Engineer: How does a nanobody grip a patch where nonpolar side chains lie among aspartates and exposed backbone groups? That is the problem on this HicA family toxin, from a type II toxin-antitoxin system.

The target is: MKMPRNLNGSELVKLLEKVGYQVHHQTGSHVIIKTTQNGENTQSVPNHKPLKIGTLTSILGEVADHLAMDKKALAEQLFRKK

The starting nanobody is: QVQLQESGGGLVQAGGSLRLSCAASGRTFSDYAMGWFRQAPGKEREFVATVSQSGSRTVYADFVKGRFTLSRDNAKNMVYLQMNSLKPEDTAVYYCGARGRATNYRNDSNYDYWGQGTQVTVSS

Predicted complex (target, then binder):
Amino acid sequence: MKMPRNLNGSELVKLLEKVGYQVHHQTGSHVIIKTTQNGENTQSVPNHKPLKIGTLTSILGEVADHLAMDKKALAEQLFRKK
Amino acid sequence: QVQLQESGGGLVQAGGSLRLSCAASGRTFSDYAMGWFRQAPGKEREFVATVSQSGSRTVYADFVKGRFTLSRDNAKNMVYLQMNSLKPEDTAVYYCGARGRATNYRNDSNYDYWGQGTQVTVSS
Repeated sequence: MKMPRNLNGSELVKLLEKVGYQVHHQTGSHVIIKTTQNGENTQSVPNHKPLKIGTLTSILGEVADHLAMDKKALAEQLFRKK
Repeated sequence: QVQLQESGGGLVQAGGSLRLSCAASGRTFSDYAMGWFRQAPGKEREFVATVSQSGSRTVYADFVKGRFTLSRDNAKNMVYLQMNSLKPEDTAVYYCGARGRATNYRNDSNYDYWGQGTQVTVSS
């Protein structure tokens, strides 16, 4: 599956909560999320509607590395319809 | 529906090397991240290493970094754990497991399929 073109930052935050991230705090322009699963990892998600594709790809790449998964496999799991 | 079988265990002297193999049967092997765990008598099963679906990302437990190398060959449905500079503390039954979900890979309950294990014994 290709990356979604219209994913909002808030939607990405909710999806990443399903793989162990929690909102730590918000700034005016970003939501800071953290996980302790597999060690500490922090992501900064812009409040964009929608996220730029490059930003989405970069965040997913870092999360996938932290989870020891291919970025493609993570994206398929996160964006698969029910 | 992945069946896993480990091999390559045995007795080796401290400082020696072994290569463990995990053979997978069934379709969709390349859809799984793979992991190795070990369990010594009287201890809980502990994480050793994991490799992503394509082999592009590998993570090792701190106690084996620099000594073990994990790889996979998706064309042959094989996972390999090269174990160098073995210590008596490495003595355990080694298990390979398959993980399909984006979860805590250090937790053995997140693996869907397991082999039956292969014994590694490192003498001093």

Analyst: The structures and outcomes here are all model predictions, untested by experiment. Numbering is sequential along each chain. Each mutant is compared with the baseline, the best design so far.

Engineer: What does alanine 102 to glycine do in the binder's CDR3?

Analyst: Ala102 rests against target Val19 and Met69, and its backbone hydrogen-bonds to target Gln77. The mutant is a far poorer predicted binder, with no reliable placement. Losing the methyl probably costs packing and loosens the loop.

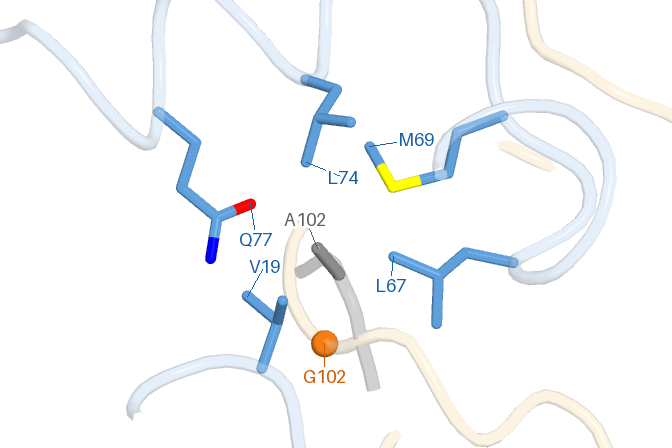
Alanine 102 (gray) to glycine (orange), overlaid on the baseline, with target residues including Val19 and Met69 in blue. In every panel, a dashed line is a polar contact in that particular model; some don't hold up in repeat predictions, and the text doesn't count them.

Engineer: And glycine 100 to lysine?

Analyst: Gly100, in CDR3, only grazes target Met69 and Gln77. The replacement is expected to help and enters the baseline. Lysine is equally peripheral, but binder Arg57 rearranges, gaining a salt bridge to target Asp65, so the benefit may be indirect.

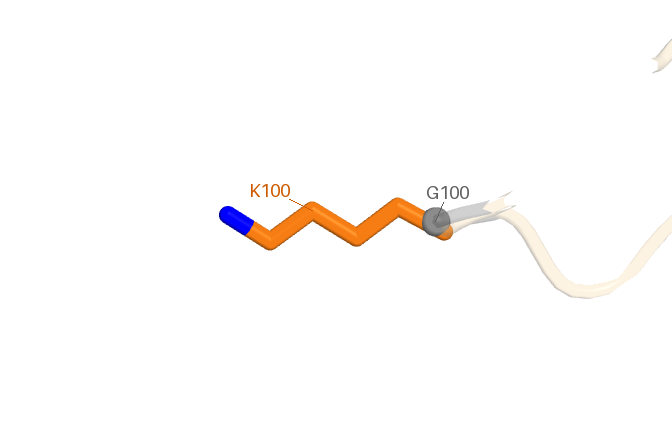
Glycine 100 to lysine, with no target residue near enough to draw.

Engineer: Tyrosine 105 to histidine?

Analyst: This CDR3 tyrosine lies against target Asn38, Leu67 and Ala68, its backbone bonded to Asn38. The predicted effect is negative. Histidine adds a hydrogen bond to Asn38 but leaves Ala68, suggesting that the larger ring's coverage matters more.

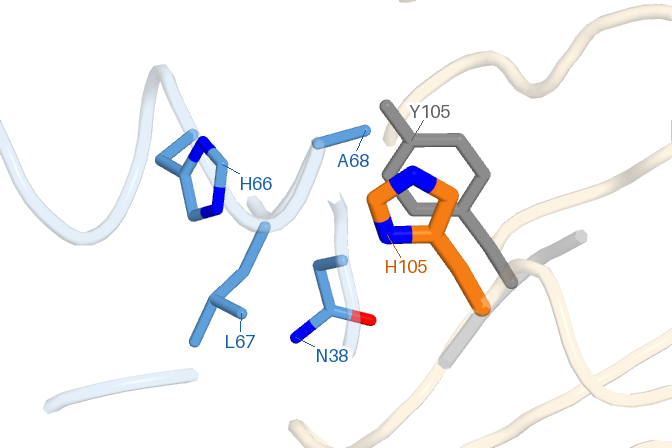
Tyrosine 105 to histidine, beside target Asn38, Leu67 and Ala68.

Engineer: What about valine 51 to phenylalanine, arginine 57 to leucine and tyrosine 105 to aspartate together?

Analyst: In CDR2, Val51 skims target Ala68, while Arg57 contacts target Ala64, Asp65 and the backbone of Gly61 and Met69. Tyr105 covers its patch. The combination is predicted to be very damaging, leaving no convincing complex. Losing both salt bridge and ring could explain that.

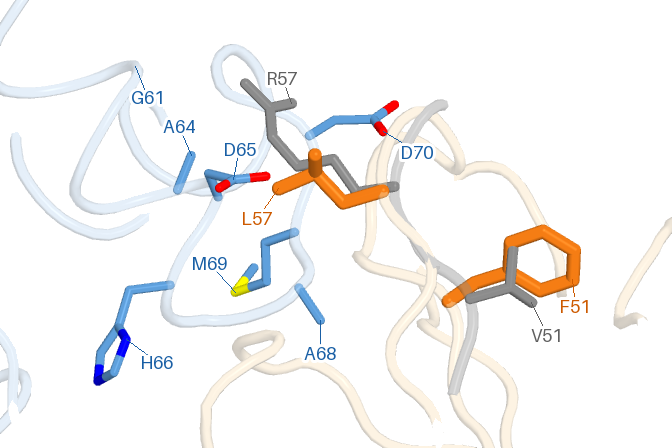
Arginine 57 to leucine and valine 51 to phenylalanine, overlaid near target Asp65 and Ala68.

Engineer: Serine 52 to aspartate, arginine 57 to tyrosine and arginine 99 to threonine?

Analyst: Ser52, in CDR2, touches target Met69 and hydrogen-bonds to Asp70. Arg57 holds its salt bridge, and CDR3's Arg99 bonds to the target backbone at Leu67 and Ala68. This is expected to be a much weaker binder, without a settled position. Repulsion from Asp70 is one possible cause.

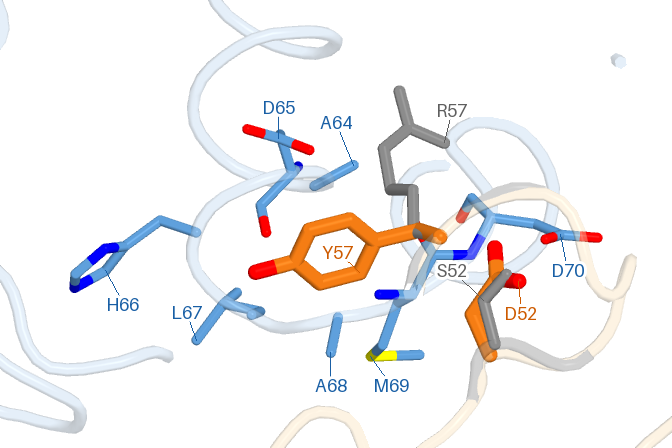
Arginine 57 to tyrosine and serine 52 to aspartate, overlaid near target Asp65 and Asp70.

Engineer: Serine 54 to threonine, serine 56 to alanine and arginine 99 to leucine?

Analyst: Both CDR2 serines hydrogen-bond to target Asp70, and Arg99 holds the target backbone. The predicted effect is strongly negative, and no dependable fit emerges. Lost hydrogen bonds are plausible, though no single replacement can be blamed.

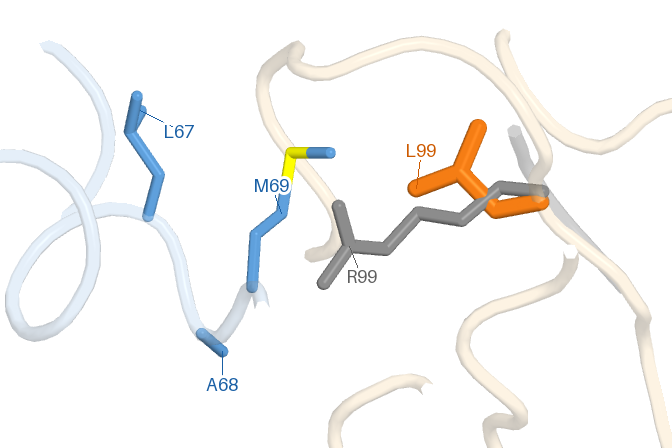
Arginine 99 to leucine, overlaid near target Leu67, Ala68 and Met69.

Engineer: What of alanine 102 to glycine now that the binder has Lys100?

Analyst: Ala102 still meets target Val19, Met69 and Gln77. Again the replacement is expected to hurt badly, with no reliable placement. Lysine apparently cannot compensate for the missing methyl.

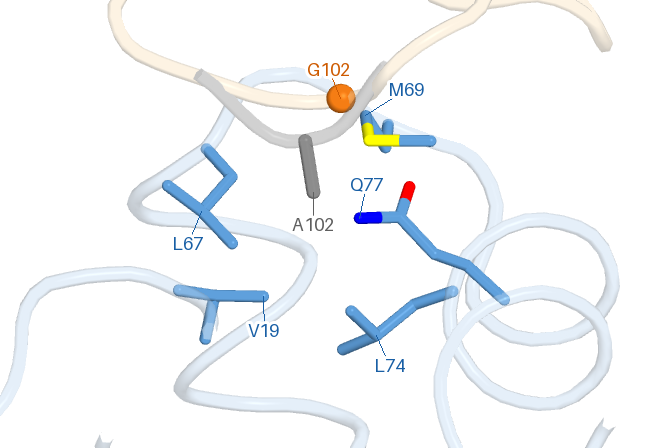
Alanine 102 to glycine, overlaid near target Val19, Met69 and Gln77.

Engineer: Valine 51 to isoleucine?

Analyst: Val51 hardly reaches target Ala68. The replacement is predicted to be tolerated, with no real gain, so valine stays. Isoleucine is just as remote, which probably explains the indifference.

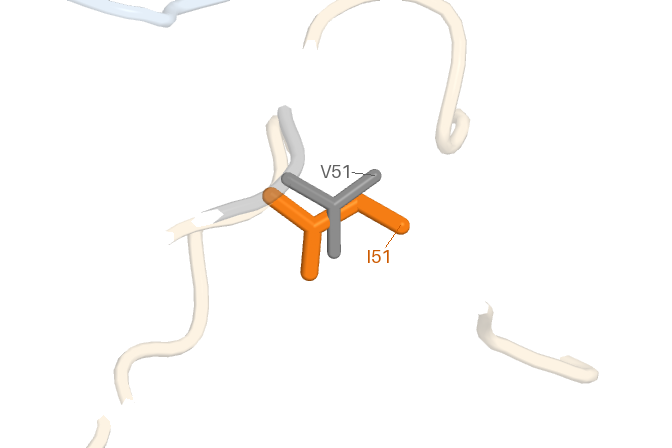
Valine 51 to isoleucine, with no target residue within drawing range.

Engineer: Threonine 103 to aspartate?

Analyst: Thr103, in CDR3, bonds through its backbone to target Asn38. The mutant is a much poorer predicted binder and cannot be placed with confidence. Perhaps a carboxylate is hard to accommodate so near the target surface.

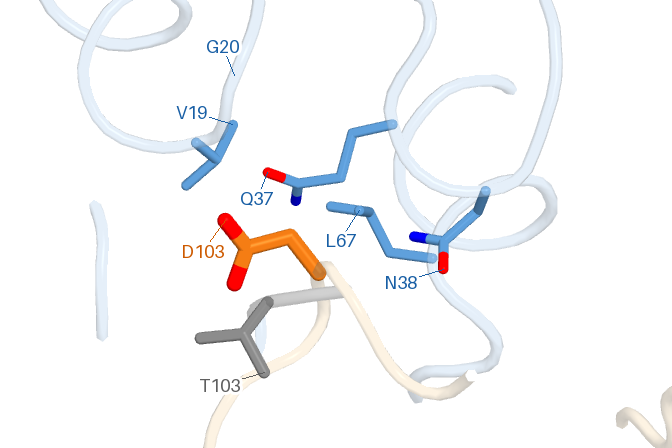
Threonine 103 to aspartate, overlaid near target Val19, Gln37 and Asn38.

Engineer: And threonine 103 to glycine?

Analyst: Starting from that same backbone contact, the replacement is predicted to be advantageous, and Gly103 joins Lys100 in the baseline. The bond to target Asn38 survives, while CDR2 contacts shift and binder Ser56 releases target Asp70. Having no side chain may let the loop settle more comfortably.

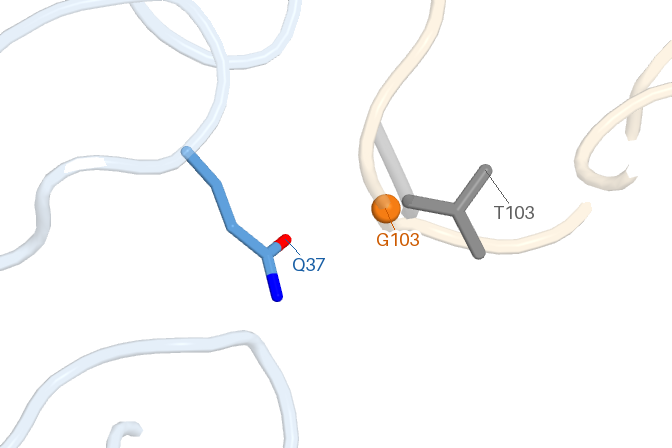
Threonine 103 to glycine, beside target Gln37.

Engineer: Serine 54 to arginine, serine 56 to aspartate and glycine 103 to leucine?

Analyst: Ser54 bonds to target Asp70, Ser56 now only brushes it, and Gly103 bonds to target Asn38. Together they are expected to hurt severely, giving no trustworthy arrangement. Bulk at 54 or 103 may crowd those bonds.

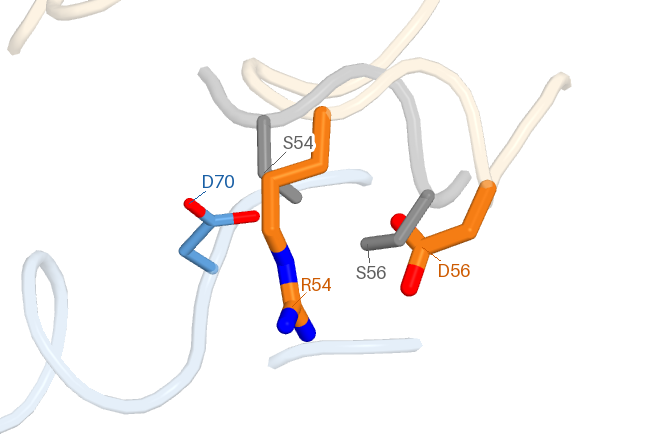
Serine 54 to arginine and serine 56 to aspartate, with target Asp70.

Engineer: Arginine 99 to tyrosine?

Analyst: Arg99 bonds to the backbone of target Leu67 and Ala68 and now also leans on Ala68. The mutant is expected to be a weaker binder. Tyrosine scarcely meets either residue, apparently surrendering the bonds without gaining packing in return.

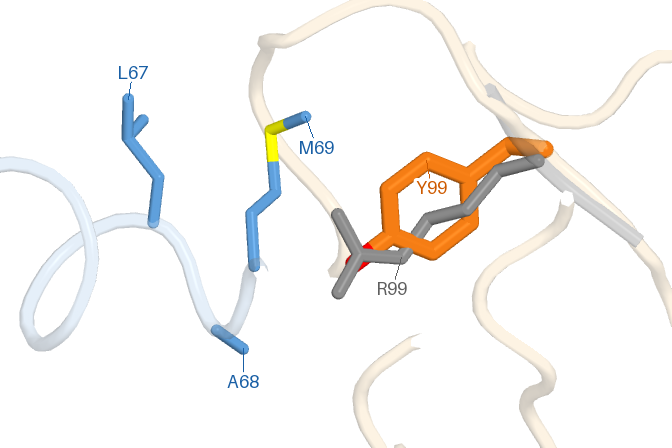
Arginine 99 to tyrosine, beside target Leu67, Ala68 and Met69.

Engineer: What does serine 56 to aspartate do alone?

Analyst: Ser56 sits at the fringe of target Asp70. The predicted effect is neutral, and the baseline stands. Aspartate makes no lasting target contact, so it probably avoids most of the repulsion.

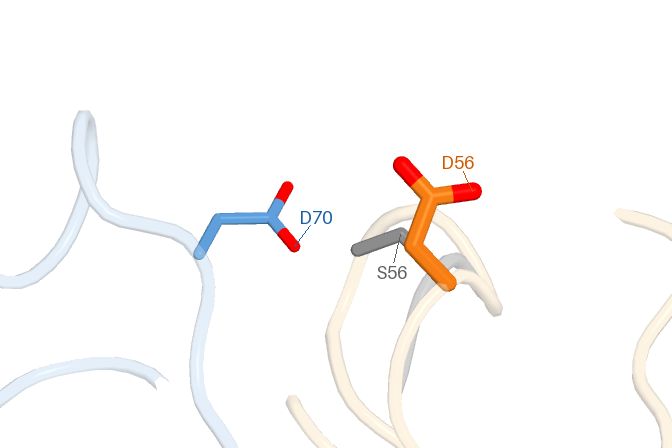
Serine 56 to aspartate, with target Asp70.

Engineer: Serine 52 to leucine?

Analyst: Ser52 nestles against target Met69 and bonds to Asp70. Leucine is predicted to be highly damaging, with no credible complex. It lacks the hydroxyl and is probably too large.

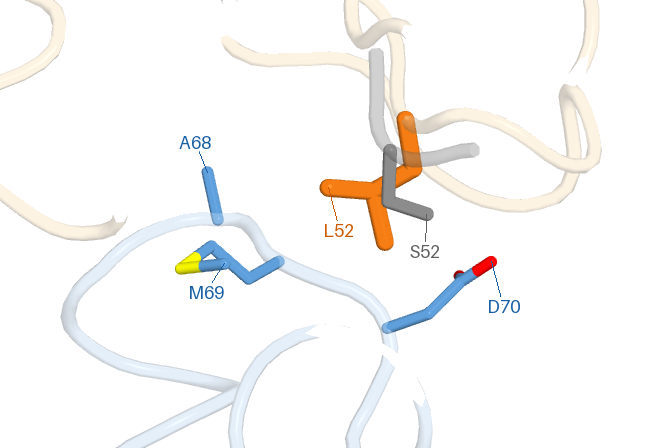
Serine 52 to leucine, with target Ala68, Met69 and Asp70.

Engineer: Alanine 102 to glycine, glycine 103 to glutamine and tyrosine 105 to glutamine?

Analyst: These residues span target Val19, Met69, Gln77, Asn38, Leu67 and Ala68. The mutant is a far poorer predicted binder, its position unresolved. Gly102 might suffice to explain this, given its effect alone.

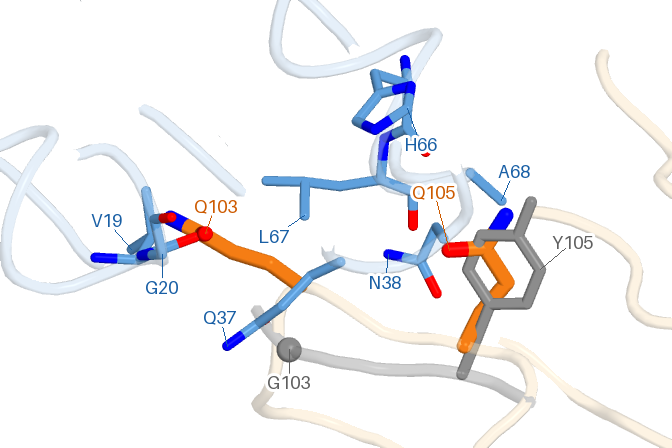
Tyrosine 105 and glycine 103 to glutamine, overlaid near target Gln37, Asn38 and Leu67.

Engineer: Glutamine 53 to serine, alanine 102 to proline and tyrosine 105 to phenylalanine?

Analyst: Gln53, in CDR2, touches target Asp70 and bonds to its backbone; Ala102 and Tyr105 cover the nonpolar patch and bond to target Gln77 and Asn38. The predicted effect is strongly negative. Ser53 bonds to Asp70 and Phe105 keeps tyrosine's contacts. Pro102 adds packing but loses the Gln77 bond, making its missing backbone NH a suspect, though not an isolated one.

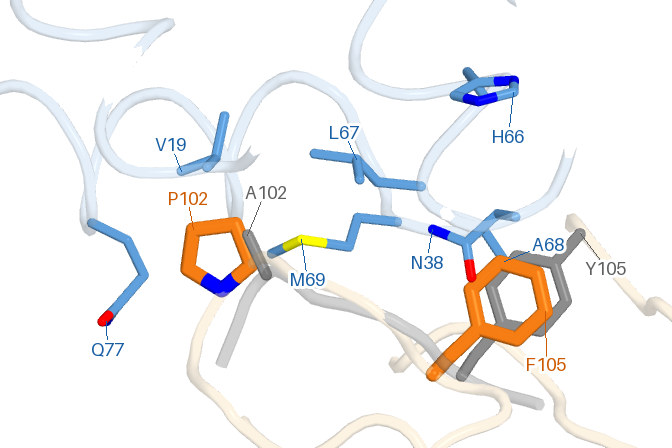
Alanine 102 to proline and tyrosine 105 to phenylalanine, beside target Asn38, Met69 and Gln77.

Engineer: Serine 54 to proline?

Analyst: Ser54 holds target Asp70 through both backbone and side chain. This mutant is expected to be a far weaker binder. Those bonds vanish, as does binder Ser52's, probably because proline offers neither NH nor hydroxyl and disturbs the loop.

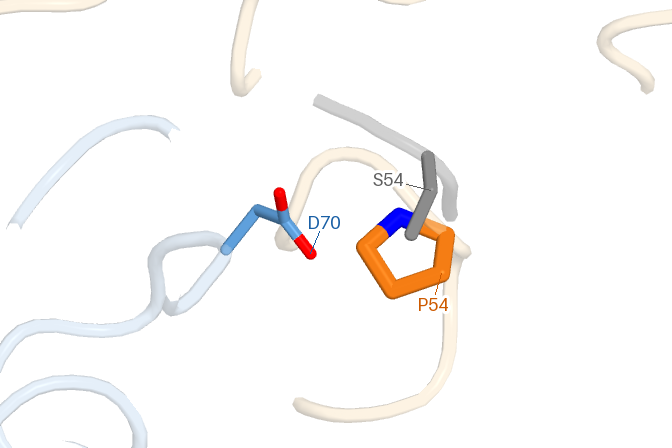
Serine 54 to proline, beside target Asp70.

Engineer: Serine 56 to aspartate, arginine 57 to lysine and arginine 99 to tryptophan?

Analyst: Ser56 grazes target Asp70. Both arginines touch target Ala68 and bond to target backbone, Arg57 at Asp65 and Arg99 at Leu67 and Ala68. The mutant is a better predicted binder and becomes the baseline. Lys57 meets target Ala64 and salt-bridges Asp65, Trp99 covers target Ala68 and Met69, and binder Lys100 and Asn104 gain contacts with target Gln77 and Gln37, respectively. These gains may outweigh placing Asp56 near the like charge of target Asp70, but the credit cannot be divided.

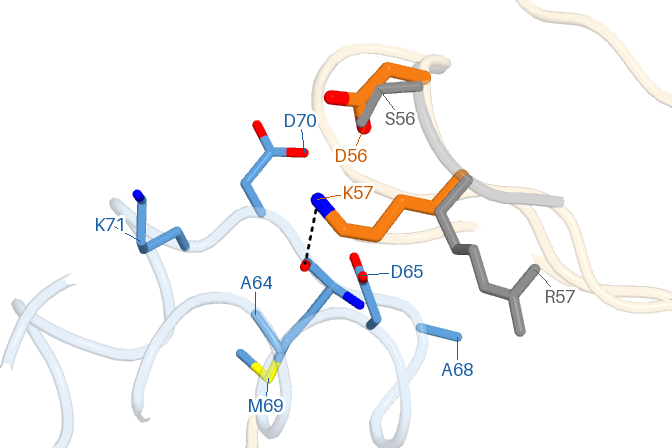
Arginine 57 to lysine and serine 56 to aspartate, beside target Ala64, Asp65 and Asp70.

Engineer: Which design is best overall?

Analyst: That one, carrying Asp56, Lys57, Trp99, Lys100 and Gly103. It is a far better predicted binder than the start, with a confidently modelled interface.

Its sequence is: QVQLQESGGGLVQAGGSLRLSCAASGRTFSDYAMGWFRQAPGKEREFVATVSQSGDKTVYADFVKGRFTLSRDNAKNMVYLQMNSLKPEDTAVYYCGAWKRAGNYRNDSNYDYWGQGTQVTVSS

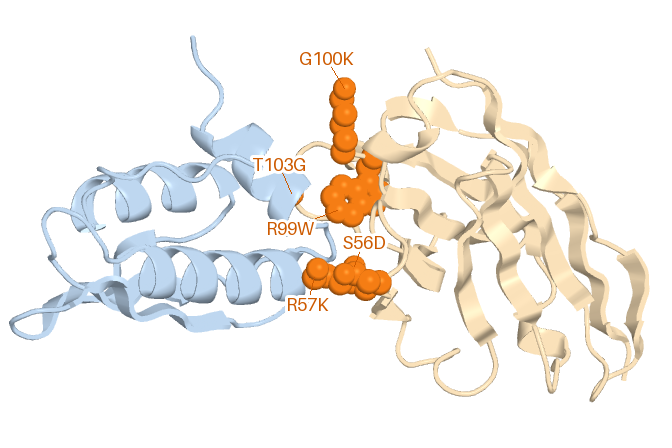
The final complex, target pale blue and binder pale orange, with side chains that differ from the start as orange spheres.

Engineer: So what does this target want from a binder?

Analyst: In CDR2, the predictions favor small hydrogen-bond donors, Ser52 and Ser54, around target Asp70, and a positive residue at 57 near target Asp65. In CDR3, they favor Ala102 against target Val19 and Met69, its backbone free to bond to Gln77, with Gly103 and Tyr105 holding target Asn38. Position 99 appears to need either arginine's hydrogen bonds or tryptophan's packing, the latter seen only in combination. Lysine is preferred to glycine at 100, while 51 and 56 allow some latitude.

They argue against leucine at 52, proline at 54, tyrosine at 99, glycine at 102, aspartate at 103 and histidine at 105.